# Side-chain swaps in a minibinder against a Flavobacteriaceae thioredoxin-type protein

The target was a thiol-disulfide isomerase or thioredoxin from Flavobacteriaceae, possibly a single domain of the full protein. Its binding site combined loops and helices bearing aromatic and charged side chains.

Target sequence: MTLICFLICTNISAQTKTRGSSFFTTDLNLNNSKTVKLTDLKGKVVLLDFWYRGCFPCLKATPDLIKMQEEFKNDLVIVGINDRDDKEDITDYYAYKKGNYFSTYKTETDISKNLKINAFPTFIIINQKGEVVKTEVGFDKGSIRKTIKKLIKENKS

Starting 88-residue minibinder: MSKELRRQLEGAADYLQMLLDKTQELLDEKNVERSESAINLFFEFEEEVLYRDSPHRGIVLEFFKGLVAKGKEYRKEYEKLYAESKAQ

Here is the predicted structure of the unmutated complex.
């Protein structure tokens, strides 16, 4: 890895963590009409899925995310972050997919833009202490699943 | 055609079919606003699939031609519904 690549990767992680501090206390209004703050999810691994219905690679990931949520149902919370689709349309999509997790929906606040997420899908993994441990552009099921399993195992030792 | 490409195309086709089914439901309910939204999403997604830079573009176009034709049919139905709603 070149020095430039290292500095860029390090700076992006630090910027995401710094810019996300108010995001962790912001109300996330989900398509099931419930509200959650990320700080309320401490004790569980959180996987943020930045997506929208027009994003074909995002849609390809959904079945595997559903499987992960079921596999780790006691230790993992998946939260979709969707700034482009209306609440009802997201609900229709998850009903079609037989989804088992929920997402934010389009409002006047653009969470992805505020966090400078401009590639989709993007995944952010947050550990049980509420710390960002990984940001991944694109869906690498193996990498994401491995990270989640590691965090769950380490928390139980 | 590879097994992986076929699975991807079948997944996209399933999604496009769901959008068509939803569009037909909304047209039957005469829901102008949501019909427009569903039709716009269908063609936005179809554009992403068909205009993807790929050596398989010809296969993709042929694979989806029936779904696209149905989407165009529903767009014409929407246009009639919209015109009727403005004439009231």
């Amino acid at each position: 890895m070149t020095l430039i690549c290292f500095l860029i990767c390090t700076n992006i992680s630090a910027q995401t963590k710094t810019r996300g501090s108010s995001f962790f206390t912001t109300d996330l209004n989900l398509n099931n009409s419930k509200t959650v703050k990320l700080t309320d999810l401490k004790g569980k691994v959180v996987l943020l899925d930045f997506w929208y219905r027009g994003c074909f690679p995002c849609l390809k990931a959904t079945p595997d995310l559903i499987k992960m949520q079921e596999e780790f149902k006691n230790d993992l919370v998946i939260v979709g972050i969707n700034d482009r689709d209306d609440k009802e349309d997201i609900t229709d999509y998850y009903a079609y997919k037989k989804g088992n997790y929920f997402s934010t929906y389009k409002t006047e606040t653009d969470i992805s833009k505020n966090l400078k997420i401009n590639a989709f899908p993007t995944f952010i993994i947050i550990n049980q202490k509420g710390e960002v441990v990984k940001t991944e552009v694109g869906f690498d099921k193996g990498s994401i699943r491995k990270t989640i399993k590691k965090l769950i195992k380490e928390n139980k030792s | 055609m590879s097994k992986e490409l076929r699975r991807q195309l079948e997944g996209a086709a399933d999604y496009l079919q769901m959008l068509l089914d939803k569009t037909q439901e909304l047209l039957d309910e005469k829901n102008v606003e949501r019909s427009e939204s569903a039709i716009n999403l269908f063609f936005e997604f179809e554009e992403e699939v068909l205009y993807r830079d790929s050596p398989h573009r010809g296969i993709v176009l042929e694979f989806f031609k029936g779904l696209v034709a149905k989407g165009k049919e529903y767009r014409k139905e929407y246009e009639k519904l919209y015109a009727e709603s403005k004439a009231q």

Initially, binder helices 1 and 2 surrounded target F56. Helix 1 also lay against target Y93 and Y96, while helix 2 reached the target's loop residue R53 and its acidic D89 and D92. Each trial altered the baseline, meaning the best design up to that point. All structures and binding outcomes described here were computed, and none came from an assay.

## Trial 1: L41T

L41T ranked better than the starting design and became the baseline. Leucine at this helix 2 position had rested against target R53, and threonine kept that contact while adding a hydrogen bond to it. Elsewhere, binder Y15 gained packing and a backbone hydrogen bond with target Y96, and binder V49 met target F56. A small hydroxyl-bearing side chain probably suited the polar arginine better than a purely hydrophobic one.

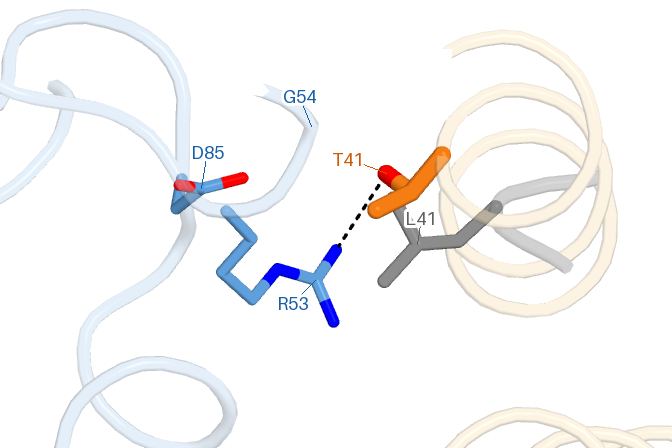
L41T is shown near target R53, G54 and D85, with the old side chain in gray, the new one in orange and target residues in blue. Only one of the repeated predictions is pictured each time, with dashes for its possible hydrogen bonds; the text counts only contacts that most of the models share.

## Trial 2: M18V

M18V was predicted to be severely damaging and was discarded. The methionine, on helix 1, had leaned on target Y96, whereas the valine variant could not be placed reliably on the target. The short, branched valine may have failed to reach the ring, and it is also less favorable in a helix.

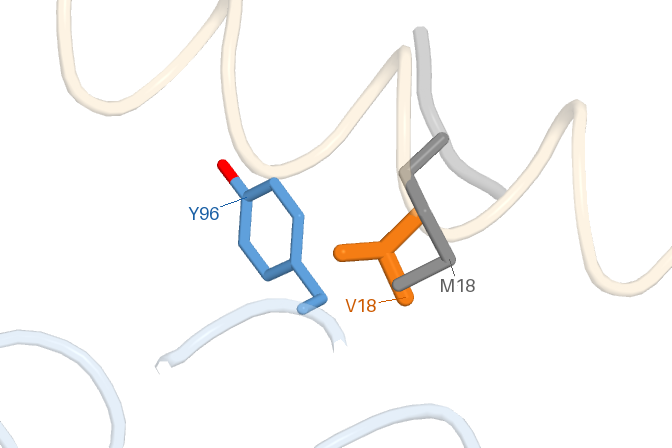
M18V is overlaid on the baseline pose beside target Y96.

## Trial 3: M18F/E48D

The double swap M18F/E48D ranked far worse, leaving the baseline unchanged. Binder M18 had contacted target Y96, and E48 on helix 2 had hydrogen-bonded to the backbone of target F56. No dependable model of the new complex emerged. The shorter aspartate might have misplaced its charge near that backbone, but this trial could not separate the two swaps.

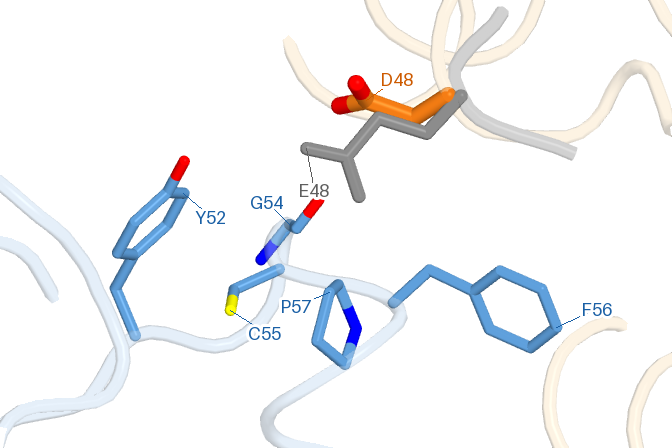
The E48D swap is overlaid on the baseline pose with target Y52, G54, C55, F56 and P57.

## Trial 4: R34L

Predicted affinity was much lower with R34L, which was not kept. The helix 2 arginine had lain against target E88 and formed salt bridges with both E88 and D89. With leucine, the binding arrangement became uncertain. Loss of a positive charge facing this acidic patch was the likely cause.

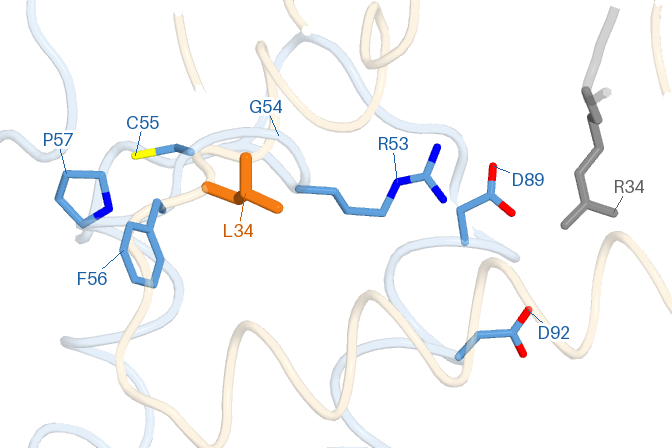
R34L is superimposed on the baseline pose, with target residues including R53, D89 and D92.

## Trial 5: S37A

S37A produced a large predicted loss and was dropped. The serine on helix 2 had hydrogen-bonded to target R53, and the alanine variant yielded no trustworthy complex. Since alanine differs only in lacking the hydroxyl, the result suggested that this polar contact helped to position the binder.

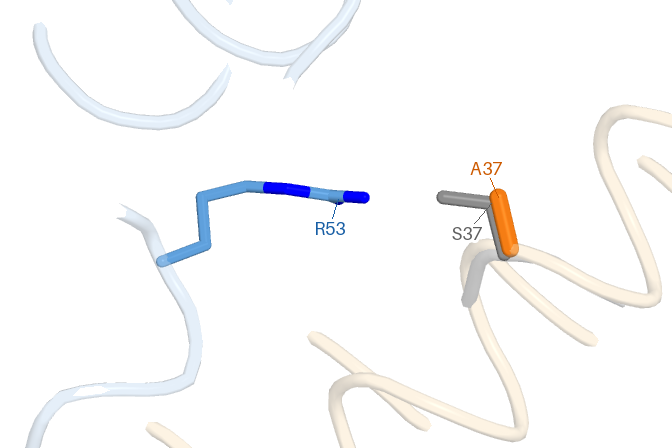
S37A is laid onto the baseline pose next to target R53.

## Trial 6: T41D

The T41D variant was predicted to bind much more weakly, so threonine stayed. Binder T41 had both touched and hydrogen-bonded to target R53, but with aspartate the binder's placement was unresolved. Although an acid might be expected to pair with arginine, target D83 and D85 also lay nearby. Repulsion from them, or the cost of partly burying a charge, may have outweighed any attraction.

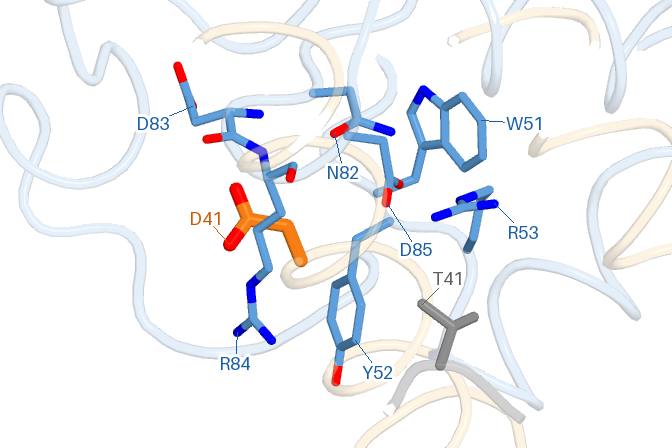
T41D is overlaid on the baseline pose among target residues including R53, D83, R84 and D85.

## Trial 7: D53L

D53L brought a large predicted gain and joined L41T in the baseline. Binder D53, on helix 2, had made no consistent contact with the target, whereas leucine packed against target F56. A hydrophobic neighbor presumably suited that ring better than a carboxylate. Binder D14 also gained a hydrogen bond to target Y96, and binder K22 and R52 settled against target D92 and P57, respectively. Binder A12 lost its packing with target F56.

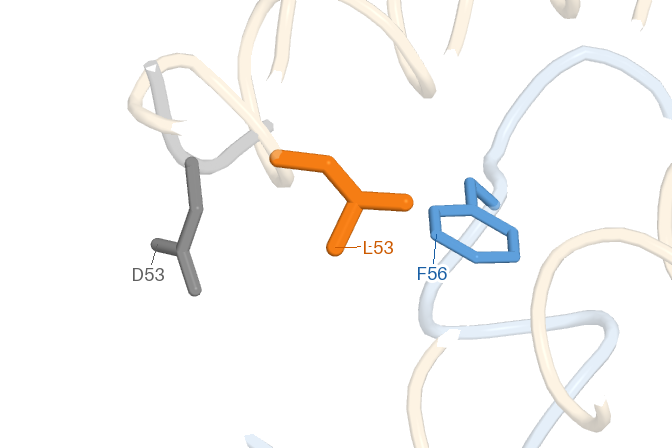
D53L is shown beside target F56.

## Trial 8: A12M

A12M ranked far worse and was set aside. Alanine at this helix 1 position had only grazed target F56. Methionine made fuller contact with the ring, but binder L53 lost its own contact there, and binder E44 no longer met target G54. The larger side chain appeared to compete for space around F56, displacing more useful packing.

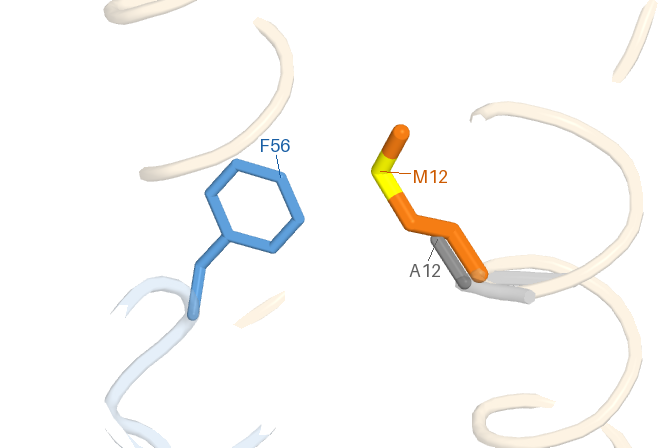
A12M is shown with target F56.

## Trial 9: E48S

E48S was predicted to be strongly damaging, and the baseline retained glutamate. Binder E48 had by now been resting against target F56 and P57, while the serine variant gave no reliable bound structure. Loss of that packing may have mattered in this particular background, but there were no new contacts from which to establish a cause.

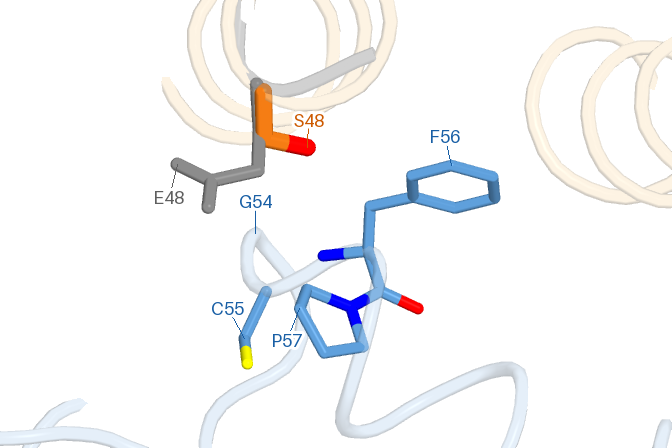
E48S is superimposed on the baseline pose near target G54, C55, F56 and P57.

## Trial 10: E33K

Predicted affinity was higher with E33K, and the swap was carried forward. The helix 2 glutamate had held a negative charge close to target D86. Lysine made only marginal contact with D86 in this model, so relief of repulsion was a more plausible explanation than a firm new interaction. The gain came despite binder K22 losing its packing against target D92.

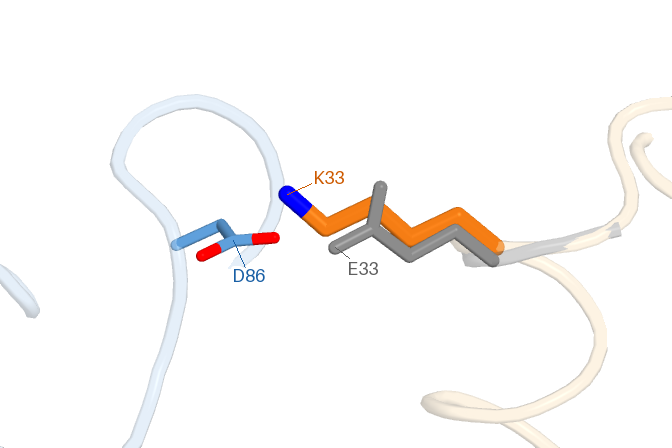
E33K is shown next to target D86.

## Trial 11: M18F/E48N

M18F/E48N was predicted to bind more tightly, and both swaps entered the baseline. Binder M18 had contacted target Y96, whereas F18 spanned target D92 and Y96. Binder E48 had only brushed target G54, F56 and P57, but N48 lay against F56 and hydrogen-bonded to its backbone. In addition, binder K22 regained its packing with target D92, and binder R52 formed a hydrogen bond to the backbone of target F120.

Neither swap could be credited alone. M18F had also been part of the large loss in trial 3, which cast suspicion on the aspartate at binder position 48, although the baseline had changed in between.

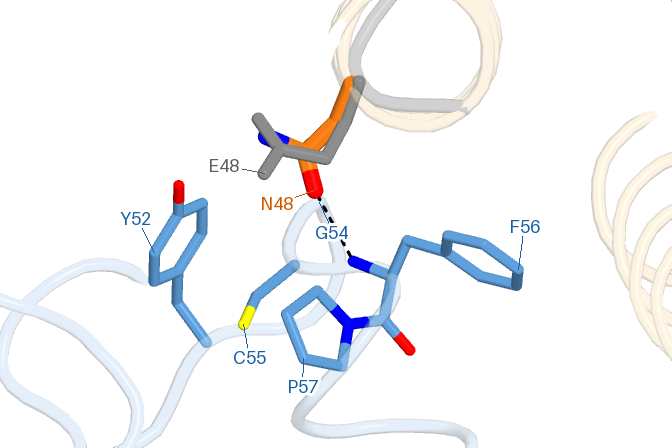
The E48N swap is shown with target Y52, G54, C55, F56 and P57.

## Trial 12: F18Q/F45D

A large predicted loss followed F18Q/F45D, and neither swap was retained. Binder F18 had covered target D92 and Y96, and F45 on helix 2 had covered target G54, C55, F56 and L59. The variant had no well-defined position on the target. Replacing both rings with polar groups probably removed important hydrophobic packing, though the share due to each swap was unknown.

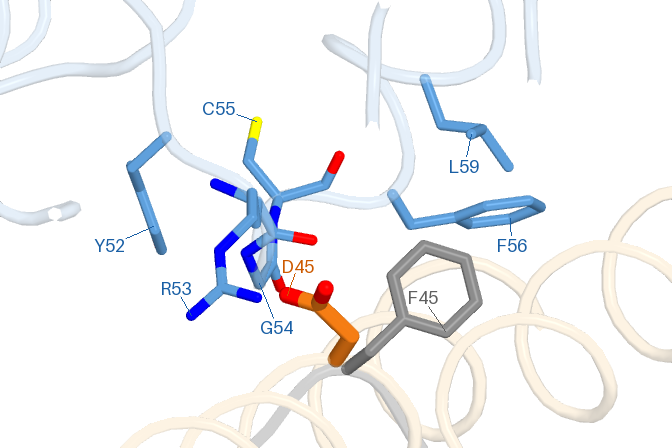
The F45D swap is laid onto the baseline pose, with target residues including G54, C55, F56 and L59.

## Trial 13: R34Y

R34Y ranked far below the baseline and was rejected. Binder R34 had touched target E88 and formed salt bridges with target D89 and D92, whereas the tyrosine variant could not be modelled on the target with confidence. Together with R34L, this suggested that neither bulk nor a hydroxyl could substitute for the arginine's positive charge.

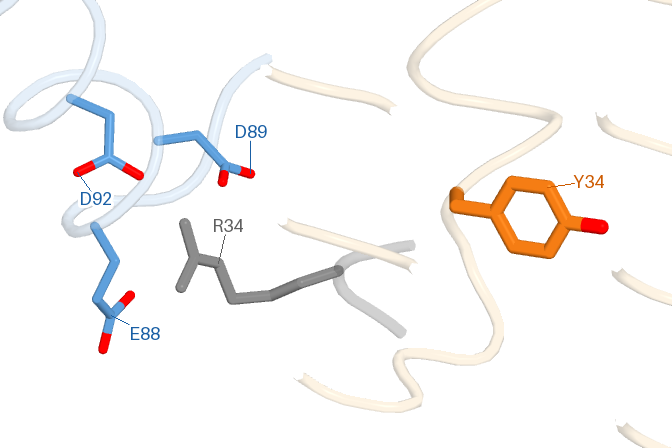
R34Y is overlaid on the baseline pose beside target E88, D89 and D92.

## Trial 14: F45V

With F45V, the design was predicted to bind more weakly, so phenylalanine remained. Where the ring had reached target G54, C55, F56 and L59, valine reached only G54. Binder L53 also lost contact with target F56, and binder R52 lost its hydrogen bond to the target F120 backbone, although binder A12 returned to target F56. Hydrophobic character alone seemed insufficient without the size to span this surface.

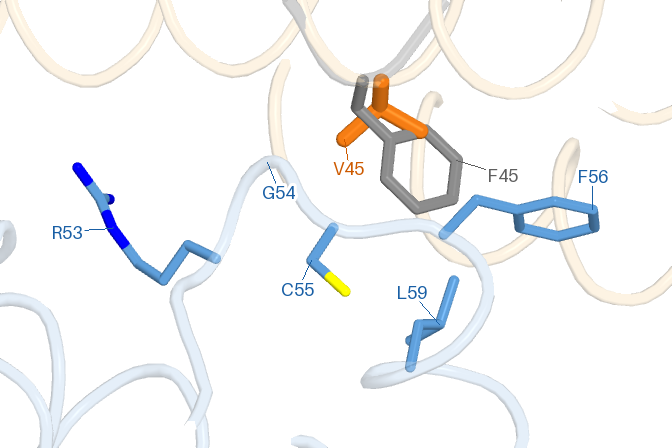
F45V is shown with target R53, G54, C55, F56 and L59.

## Trial 15: N48S

N48S was predicted to be tolerated, ranking about level with the baseline, which kept asparagine. Serine preserved both the contact with target F56 and the hydrogen bond to its backbone, although binder R52 no longer bonded to the target F120 backbone. Serine had been strongly disfavored here in trial 9, before E33K and M18F were present. Its effect therefore appeared to depend on the surrounding sequence, in a way the contacts did not explain.

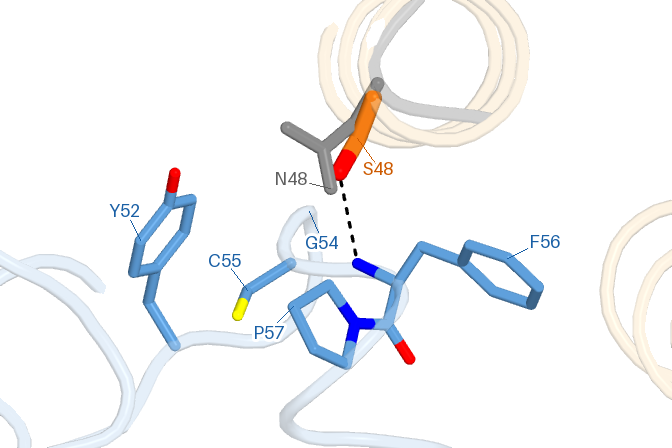
N48S is shown near target Y52, G54, C55, F56 and P57.

## Final design and target preferences

The best design came from trial 11 and carried M18F/E33K/L41T/E48N/D53L. It ranked far better than the start, and its interface was predicted with confidence.

Final sequence: MSKELRRQLEGAADYLQFLLDKTQELLDEKNVKRSESAINTFFEFEENVLYRLSPHRGIVLEFFKGLVAKGKEYRKEYEKLYAESKAQ

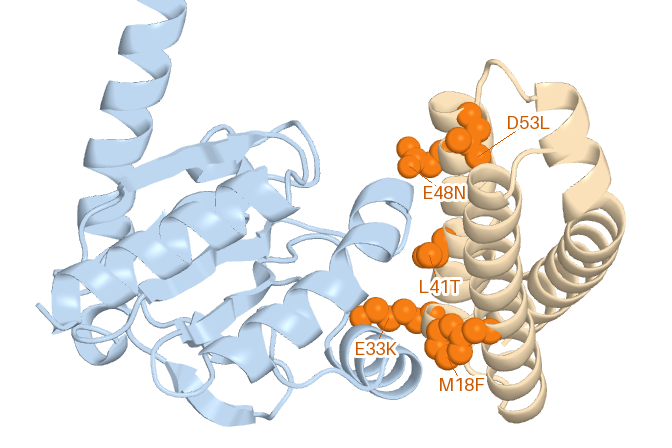
The whole final complex is shown with the target in pale blue, the binder in pale orange and the side chains that differ from the start as orange spheres.

The predictions favored a fitted hydrophobic enclosure of target F56, built from a large ring at binder position 45 together with V49 and L53. Beside it, a neutral polar side chain at binder position 48 bonded to the F56 backbone, with asparagine or serine serving in the final background. On helix 1, the aromatic Y15 and F18 covered target Y96, although Y15 was never varied and F18 was never tested alone.

At the polar part of the site, the predictions favored small hydroxyl-bearing residues at binder positions 37 and 41 to engage target R53. They also favored positive charges opposite the target's acids: in the final model, binder R34 paired with D89 and D92, K22 with D92, and K33 with D86.

The binder changes predicted to be worth avoiding were loss of the R34 charge or the S37 hydroxyl, acids at positions 33, 41 and 53, valine at 18 or 45, and added bulk at 12, where a new contact with target F56 came at the expense of existing ones.